The target was a DUF1840 domain-containing protein from Betaproteobacteria, or possibly one domain of it. Its site lay mainly on a group of strands, bordered by loops and a short stretch of helix, and the binder was a 113-residue nanobody.

Target sequence: MLVKFTSSTSGQIMMFAPVARQLLEIVGKDCNARGVITTEQLPDAIHRLREASADAKNPDHAEAVSPDENEDAKESVHVGLGQRAYPLIELLEWTRKEDGYVLWEASGDF

Starting nanobody: DVQLVESGGGLVQPGGSLRLSCAASESDFSSDFMAWYRQGPGEQRELVAVIDPKGKTNYADSVKGRFTISRDNAKNMVYLLMSNLRPEDTAVYYCNRHDSGPWGQGTQVTVSS

In silico complex, binder last:
């Protein structure tokens, strides 16, 4: 199942429902088939997503040990949430600059 | 139960115009994001236009520049003015909140010569 996020002022992005659910739960939204992140909600939504992405990379609460290889293995381990969130964060930030809102749609609740 | 009633559809020639109306009998939707959707033959329902409580609008690319969504919160009404209609605009048109909720019966728009 795909979820489409549409900015009122910019473009749109699509993602699979499990990823969209994870991101919308961080934002504090129910994963209904249709919904909106309002203009007034954009700053908080962006903050929550950035904080969750930073926590995934930041070892403050972890023992600071990542599996080490001589390559970027720890970067790939830590980039999962940040990489998945990045397209939505960009859409929200661009939309916020223009005082817009972001809609989402799916074929059903997810 | 919120009941939304769409009206104003009909048969028009290409290039023609129609205005669709959406009324709620028991609910005030003046603080909701309201939208028009359409479902053509053999197609999924698609978003056509959205209007927020303050009147900010967004349109599907296929209708941008031809359709205008508007609202009258005092009358609890939402409208879709359709201009320069094309055969591809033939569909059942639905009004709803851009949130969860039951669908009305819609109003048929047929664009044919």

Residues are numbered sequentially along each chain, not by an antibody scheme. All structures and binding effects here were model predictions, and experiments might show something different.

At the start, the binder's CDR1 and CDR2 loops gathered around target Tyr101, while CDR3 lay against target Arg34, Gly35 and Leu103 to Glu105. Framework residues Tyr37 and Trp103 of the binder also met target Arg34. Each variant was built on the best design so far, called the reference, and compared with it. Swaps always refer to the binder.

Introducing Asp52Ser increased the binder's predicted affinity for the target. Both side chains at this CDR2 position packed against target Tyr101, so the smaller serine may simply have fitted better beside the ring. Binder His98 also gained contact with target Val36 while losing a hydrogen bond to the backbone of target Gly35. This variant became the reference.

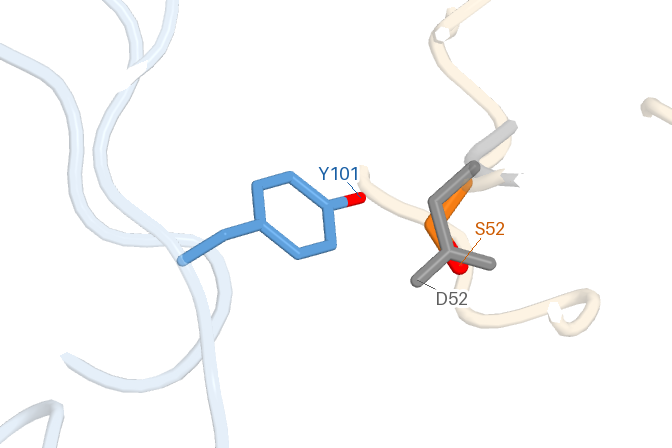
Asp52Ser beside target Tyr101, with the old side chain in gray, the new one in orange and the target in blue. In every panel, a dashed line is a polar contact in that particular model; a bond that most other predictions lack is treated as absent in the text.

According to the prediction, Asp99Glu made the binder worse at holding the target. In CDR3, the aspartate's backbone had formed a hydrogen bond with target Arg34, which the glutamate only grazed. Binder His98 recovered its bond to target Gly35, but the longer side chain apparently sat poorly in the loop as it then stood. The reference was retained.

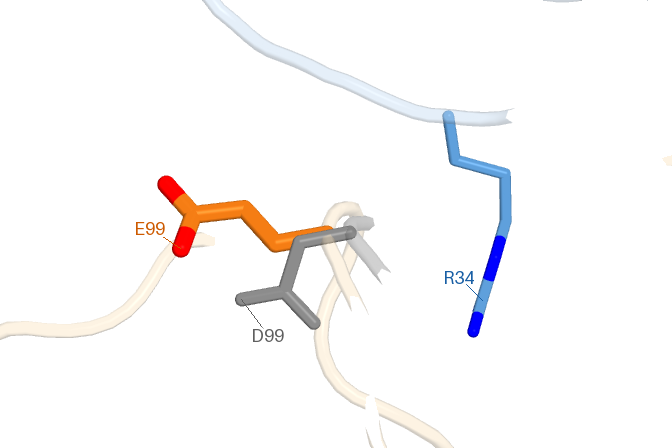
Asp99Glu with target Arg34.

With Phe33Trp, binding was expected to fall sharply relative to the reference. This CDR1 residue still lay against target Val36, Thr38 and Tyr101, but binder Ser52 lost its packing on that tyrosine and binder Lys56 its backbone hydrogen bond to it. Binder His98 also left target Val36. New hydrogen bonds from CDR3 did not compensate, suggesting that the larger ring system crowded its neighbors. The swap was dropped.

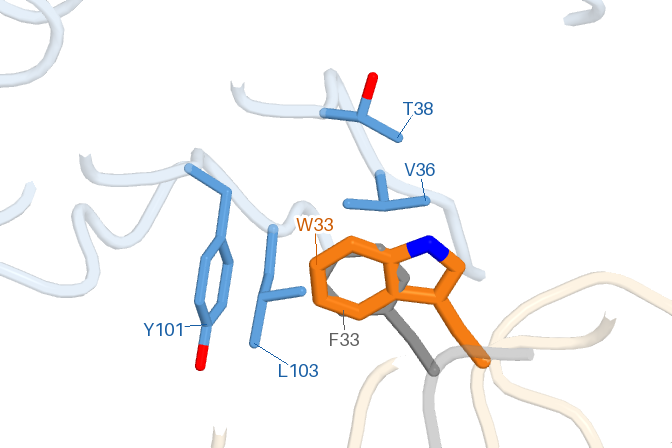
Phe33Trp among target Val36, Thr38, Tyr101 and Leu103.

Another change, Asn96Leu, brought a predicted decline in binding and was discarded. Neither residue at this CDR3 position did more than brush target Arg34, yet the surrounding contacts shifted. Binder Tyr37 lost its hydrogen bond to the arginine and binder Trp103 its packing, although binder His98 gained bonds to target Arg34 and Gly35. The polar asparagine may have helped arrange the framework around the arginine.

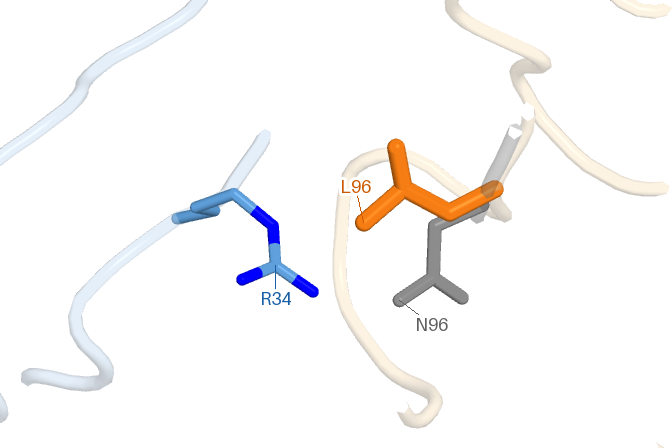
Asn96Leu near target Arg34.

Once Ser52Asn was introduced, the modelled interaction weakened greatly. Asparagine still packed on target Tyr101, and binder Lys56 joined it there, but binder His98 lost contact with target Val36. Asparagine is neutral and about as large as the original aspartate, so serine's advantage probably came from size more than from the removal of charge. Serine stayed.

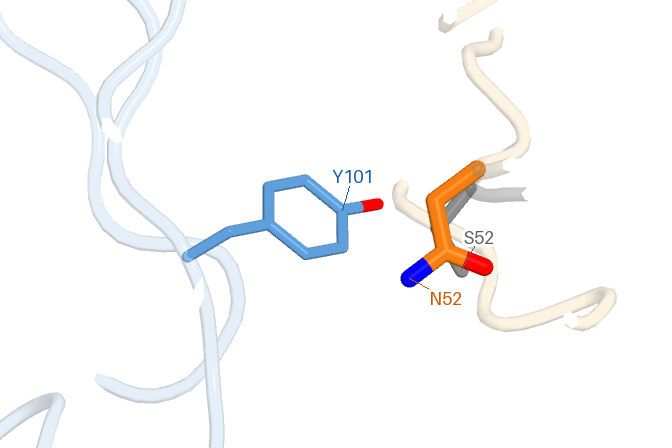
Ser52Asn beside target Tyr101.

Judged against the reference, the Lys54Arg variant's predicted hold was neither firmer nor looser. Either positive side chain at this CDR2 position formed a salt bridge with target Glu40, so the two seemed interchangeable. An added salt bridge between binder Lys56 and target Asp99 brought no clear benefit, and Lys54 was kept.

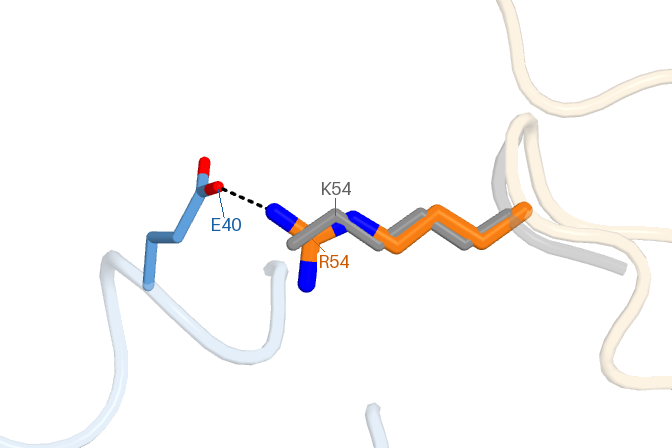
Lys54Arg with target Glu40.

Introducing His98Leu greatly decreased the computed affinity. From CDR3, histidine had packed against target Arg34, Gly35, Val36, Leu103 and Glu105 and formed a hydrogen bond with the backbone of target Trp104. The variant could not be placed on the target with confidence, so its contacts were unknown. Leucine has neither a flat ring nor side-chain nitrogens for hydrogen bonding, and either loss could have mattered. Histidine remained.

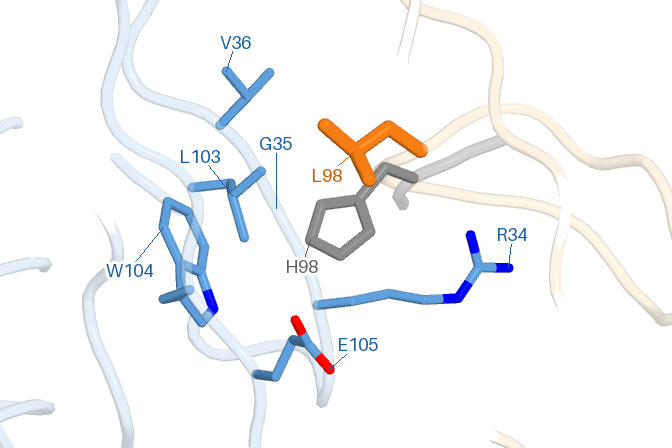
His98Leu amid target Arg34, Gly35, Val36, Leu103, Trp104 and Glu105.

The prediction for Lys56His was a binder less able to hold the target. This CDR2 lysine had formed a hydrogen bond with the backbone of target Asp99 and, through its own backbone, with target Tyr101. Histidine bonded to and packed on the tyrosine but no longer engaged the aspartate, and binder Ser52 lost its packing. A long, positive side chain seemed better suited to this acidic loop, and lysine was retained.

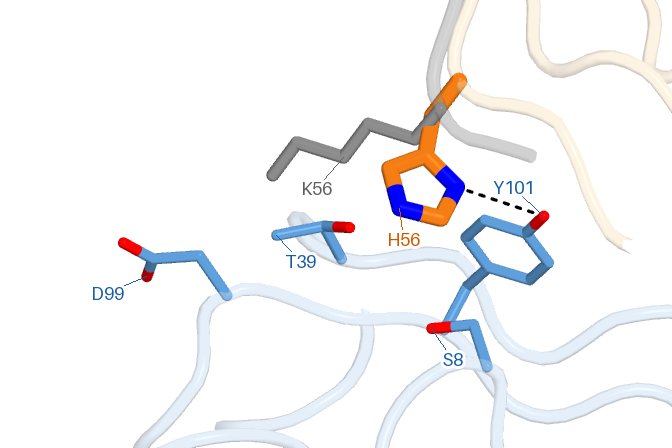
Lys56His near target Ser8, Thr39, Asp99 and Tyr101.

For the Thr57Phe variant, binding was expected to drop far below that of the reference. Both residues made only marginal contact with target Tyr101, and the one loss was the packing of binder Ser52 on that ring. The contacts hardly explained so large an effect, though the bulky side chain may have disturbed CDR2. The swap was rejected.

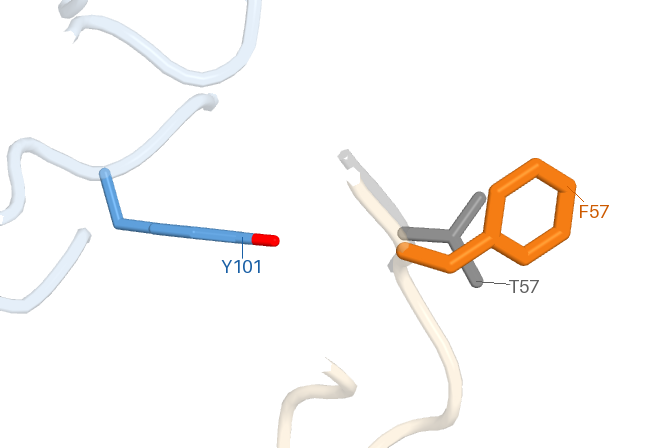
Thr57Phe near target Tyr101.

The binder was next changed by Val50Tyr + Thr57Lys, and the predicted outcome was a steep decline. In CDR2, Val50 had rested against target Tyr101 and Leu103, while Thr57 scarcely reached the target. No reliable binding arrangement emerged. Tyrosine may have overfilled the valine's space, but the two swaps could not be separated, and neither was kept.

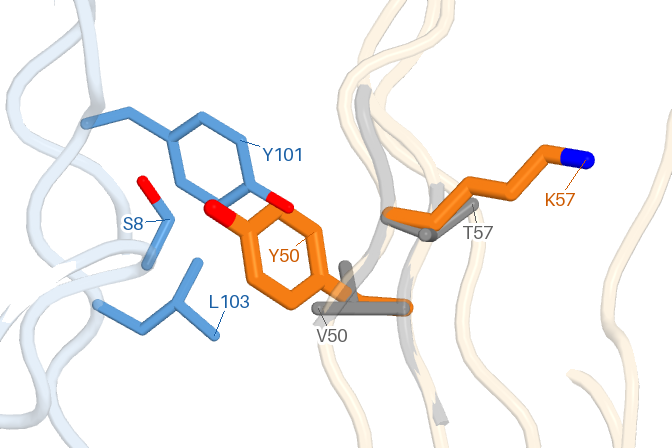
Val50Tyr + Thr57Lys laid onto the reference's pose, with target Ser8, Tyr101 and Leu103.

Once Asn58Asp + Asn96Val was introduced, the predicted interaction became much weaker. In CDR2, Asn58 had only skimmed target Thr6, Ser7, Ser8 and Tyr101, whereas aspartate packed on Ser8. Val96 stayed at the fringe of target Arg34. CDR3 gained hydrogen bonds, but binder His98 lost packing on target Val36 and Glu105, and binder Tyr37 lost its bond to the arginine. That last loss echoed Asn96Leu, although either swap could have caused the decline. Both were discarded.

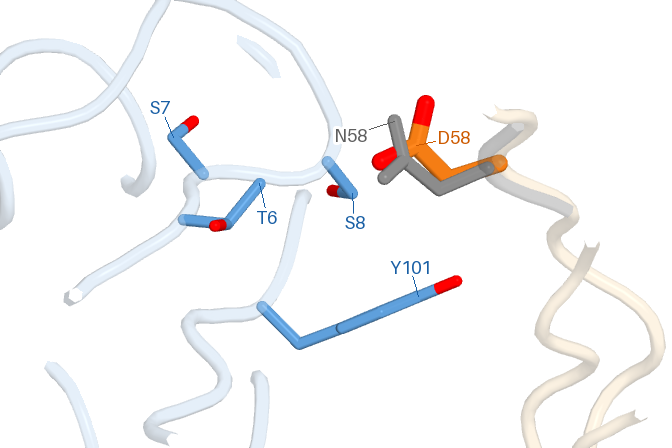
Asn58Asp near target Thr6, Ser7, Ser8 and Tyr101.

Compared with the reference, Val50Leu + Ser100Asn had a looser modelled hold. Leucine preserved the packing on target Tyr101 and Leu103, and asparagine in CDR3 preserved that on target Asn32. Binder Leu47 even gained contact with target Leu103. These contacts did not explain the decline or assign it to either swap, and the reference stood.

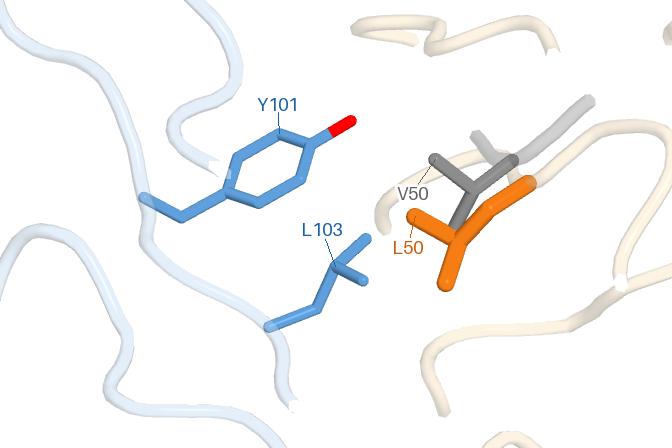
Val50Leu against target Tyr101 and Leu103.

Introducing Asp99Glu + Ser100Gly raised the predicted affinity. Position 99 exchanged its backbone hydrogen bond to target Arg34 for packing on target Gly35 and Val36. Position 100 gave up packing on target Asn32 and only grazed the arginine. Binder His98 gained hydrogen bonds from its own backbone to target Arg34 and to the backbone of target Gly35. Since Asp99Glu alone had fared worse, flexible glycine may have let the loop accommodate glutamate. Glycine was not tested alone, however, and the pair entered the reference together.

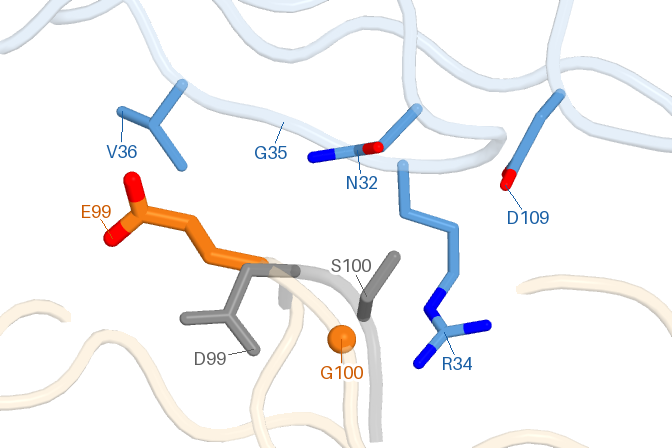
Asp99Glu + Ser100Gly with target Asn32, Arg34, Gly35 and Val36.

According to the prediction, Glu99Met + Gly100Asp made the binder far worse at holding the target. The variant had no dependable pose, so the fate of the packing on target Gly35 and Val36 could not be read. Loss of the glutamate, loss of glycine's freedom or the newly placed charge could each have contributed. Neither swap was carried forward.

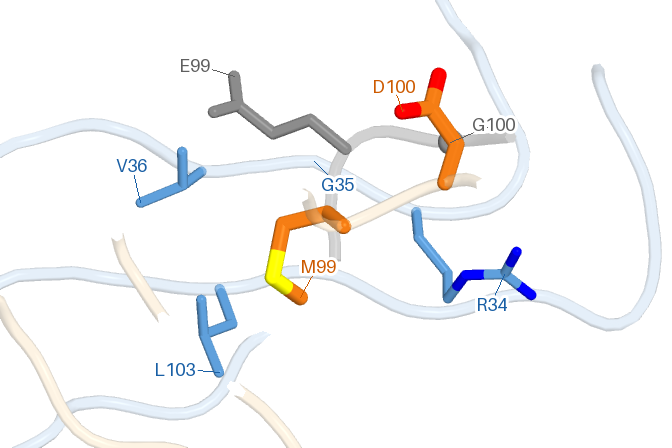
Glu99Met + Gly100Asp near target Arg34, Gly35, Val36 and Leu103.

With Asn58Tyr, binding was expected to increase relative to the reference. Asparagine had packed only on target Ser8, whereas tyrosine covered target Thr6, Ser8 and Leu103 and made a backbone hydrogen bond to target Tyr101. Binder Lys56 also gained a salt bridge with target Asp99 and packing on target Tyr101. The broad ring probably filled surface that asparagine had left uncovered. This variant became the reference.

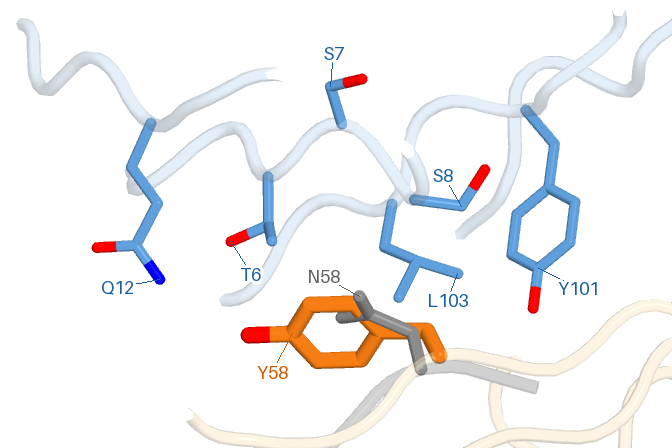
Asn58Tyr among target Thr6, Ser8, Gln12, Tyr101 and Leu103.

The swap Thr57Ser produced essentially no change in predicted binding. Both small residues stayed at the margin of target Ser8 and Tyr101. Binder Lys56 lost its packing on that tyrosine and binder Tyr58 its backbone bond to it, suggesting that these particular contacts contributed little. Threonine was kept.

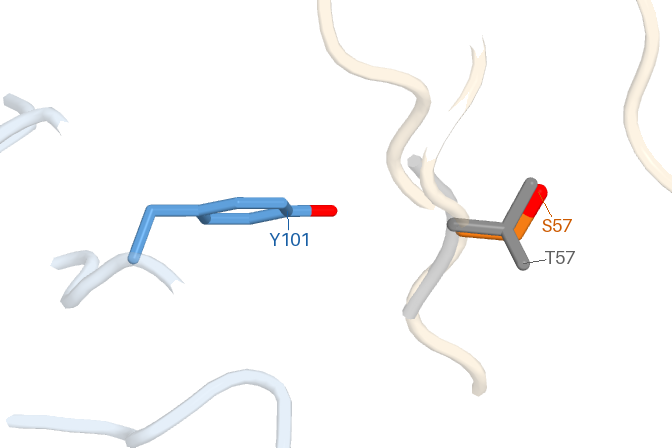
Thr57Ser near target Tyr101.

Once Phe33Pro + Gly101Asp was introduced, the computed interaction weakened severely, and no trustworthy pose was found. Proline removed the aromatic ring that had covered target Val36, Thr38 and Tyr101, while aspartate replaced a CDR3 glycine at the edge of target Arg34. Both swaps could also have restricted the backbone, so neither could be singled out. The pair was rejected.

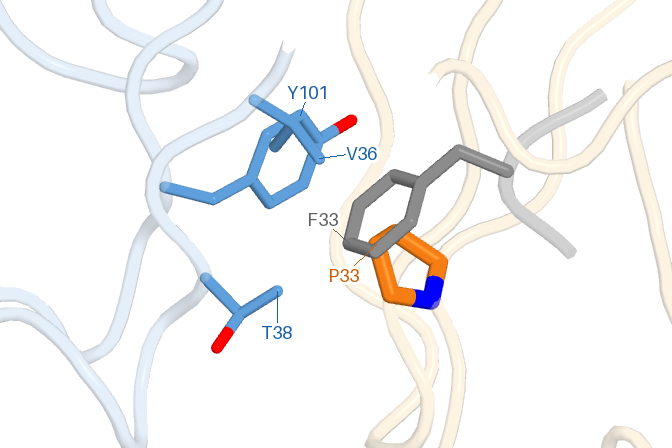
Phe33Pro with target Val36, Thr38 and Tyr101.

Judged against the reference, the Ile51Val variant's predicted hold was about equal. This CDR2 isoleucine had scarcely touched target Tyr101, and valine made no consistent target contact. Trimming a side chain so little involved in the interface apparently cost nothing. Isoleucine stayed.

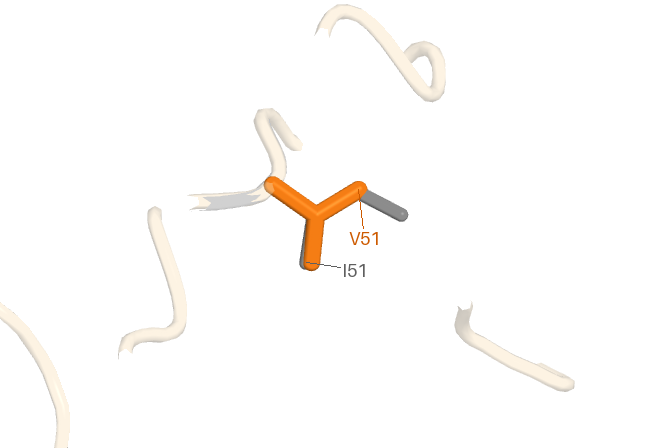
Ile51Val, with no target residue close enough to be drawn.

Introducing Phe33Tyr left the predicted affinity about unchanged. Tyrosine packed on target Val36, Thr38 and Tyr101 just as phenylalanine had, although binder Lys56 lost its packing on the last of these. The site seemed to accept an added hydroxyl far more readily than tryptophan's second ring. Phenylalanine was retained.

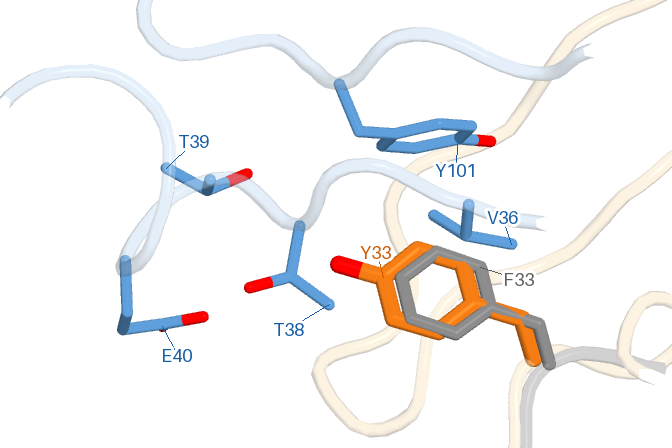
Phe33Tyr among target Val36, Thr38, Glu40 and Tyr101.

The best design overall carried Asp52Ser + Asn58Tyr + Asp99Glu + Ser100Gly. It was predicted to bind far better than the starting nanobody, with a confidently modelled interface.

Final nanobody: DVQLVESGGGLVQPGGSLRLSCAASESDFSSDFMAWYRQGPGEQRELVAVISPKGKTYYADSVKGRFTISRDNAKNMVYLLMSNLRPEDTAVYYCNRHEGGPWGQGTQVTVSS

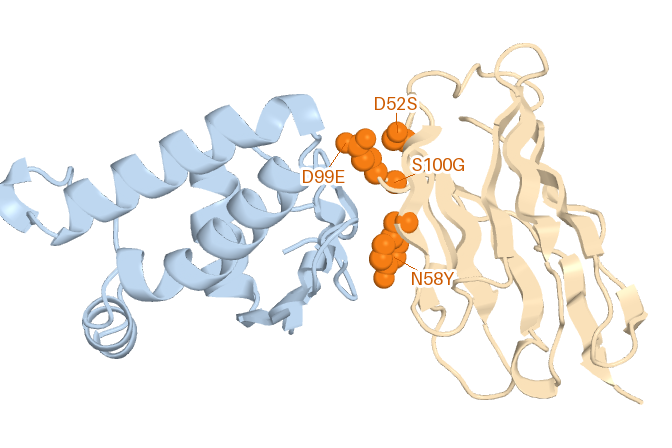
The final complex, with the target in pale blue, the binder in pale orange and side chains that differ from the start as orange spheres.

Around target Tyr101, the predictions favored closely matched sizes: phenylalanine or tyrosine at binder position 33, a small serine at 52, and threonine or serine at 57. Valine at 50 was never bettered, though it was changed only in pairs. There was room for a larger side chain at 58, where tyrosine spanned target Thr6, Ser8 and Leu103. The target's acidic residues were suited by positive partners, with lysine or arginine at binder position 54 for Glu40 and lysine at 56 for Asp99.

Along the target's strands, the predictions favored histidine at binder position 98, combining broad packing with hydrogen bonds to the target backbone, and glutamate at 99 when paired with glycine at 100. They also favored keeping Asn96, possibly to support binder Tyr37 and Trp103 against target Arg34. Those two framework residues, like binder Leu47 and Arg97, contacted the target but were never varied.

The predictions argued against extra bulk at binder positions 33, 52 and 57, histidine at 56, and leucine at 96 or 98. Both pairs that replaced a CDR3 glycine with aspartate also fared badly, though their partner swaps may have been responsible.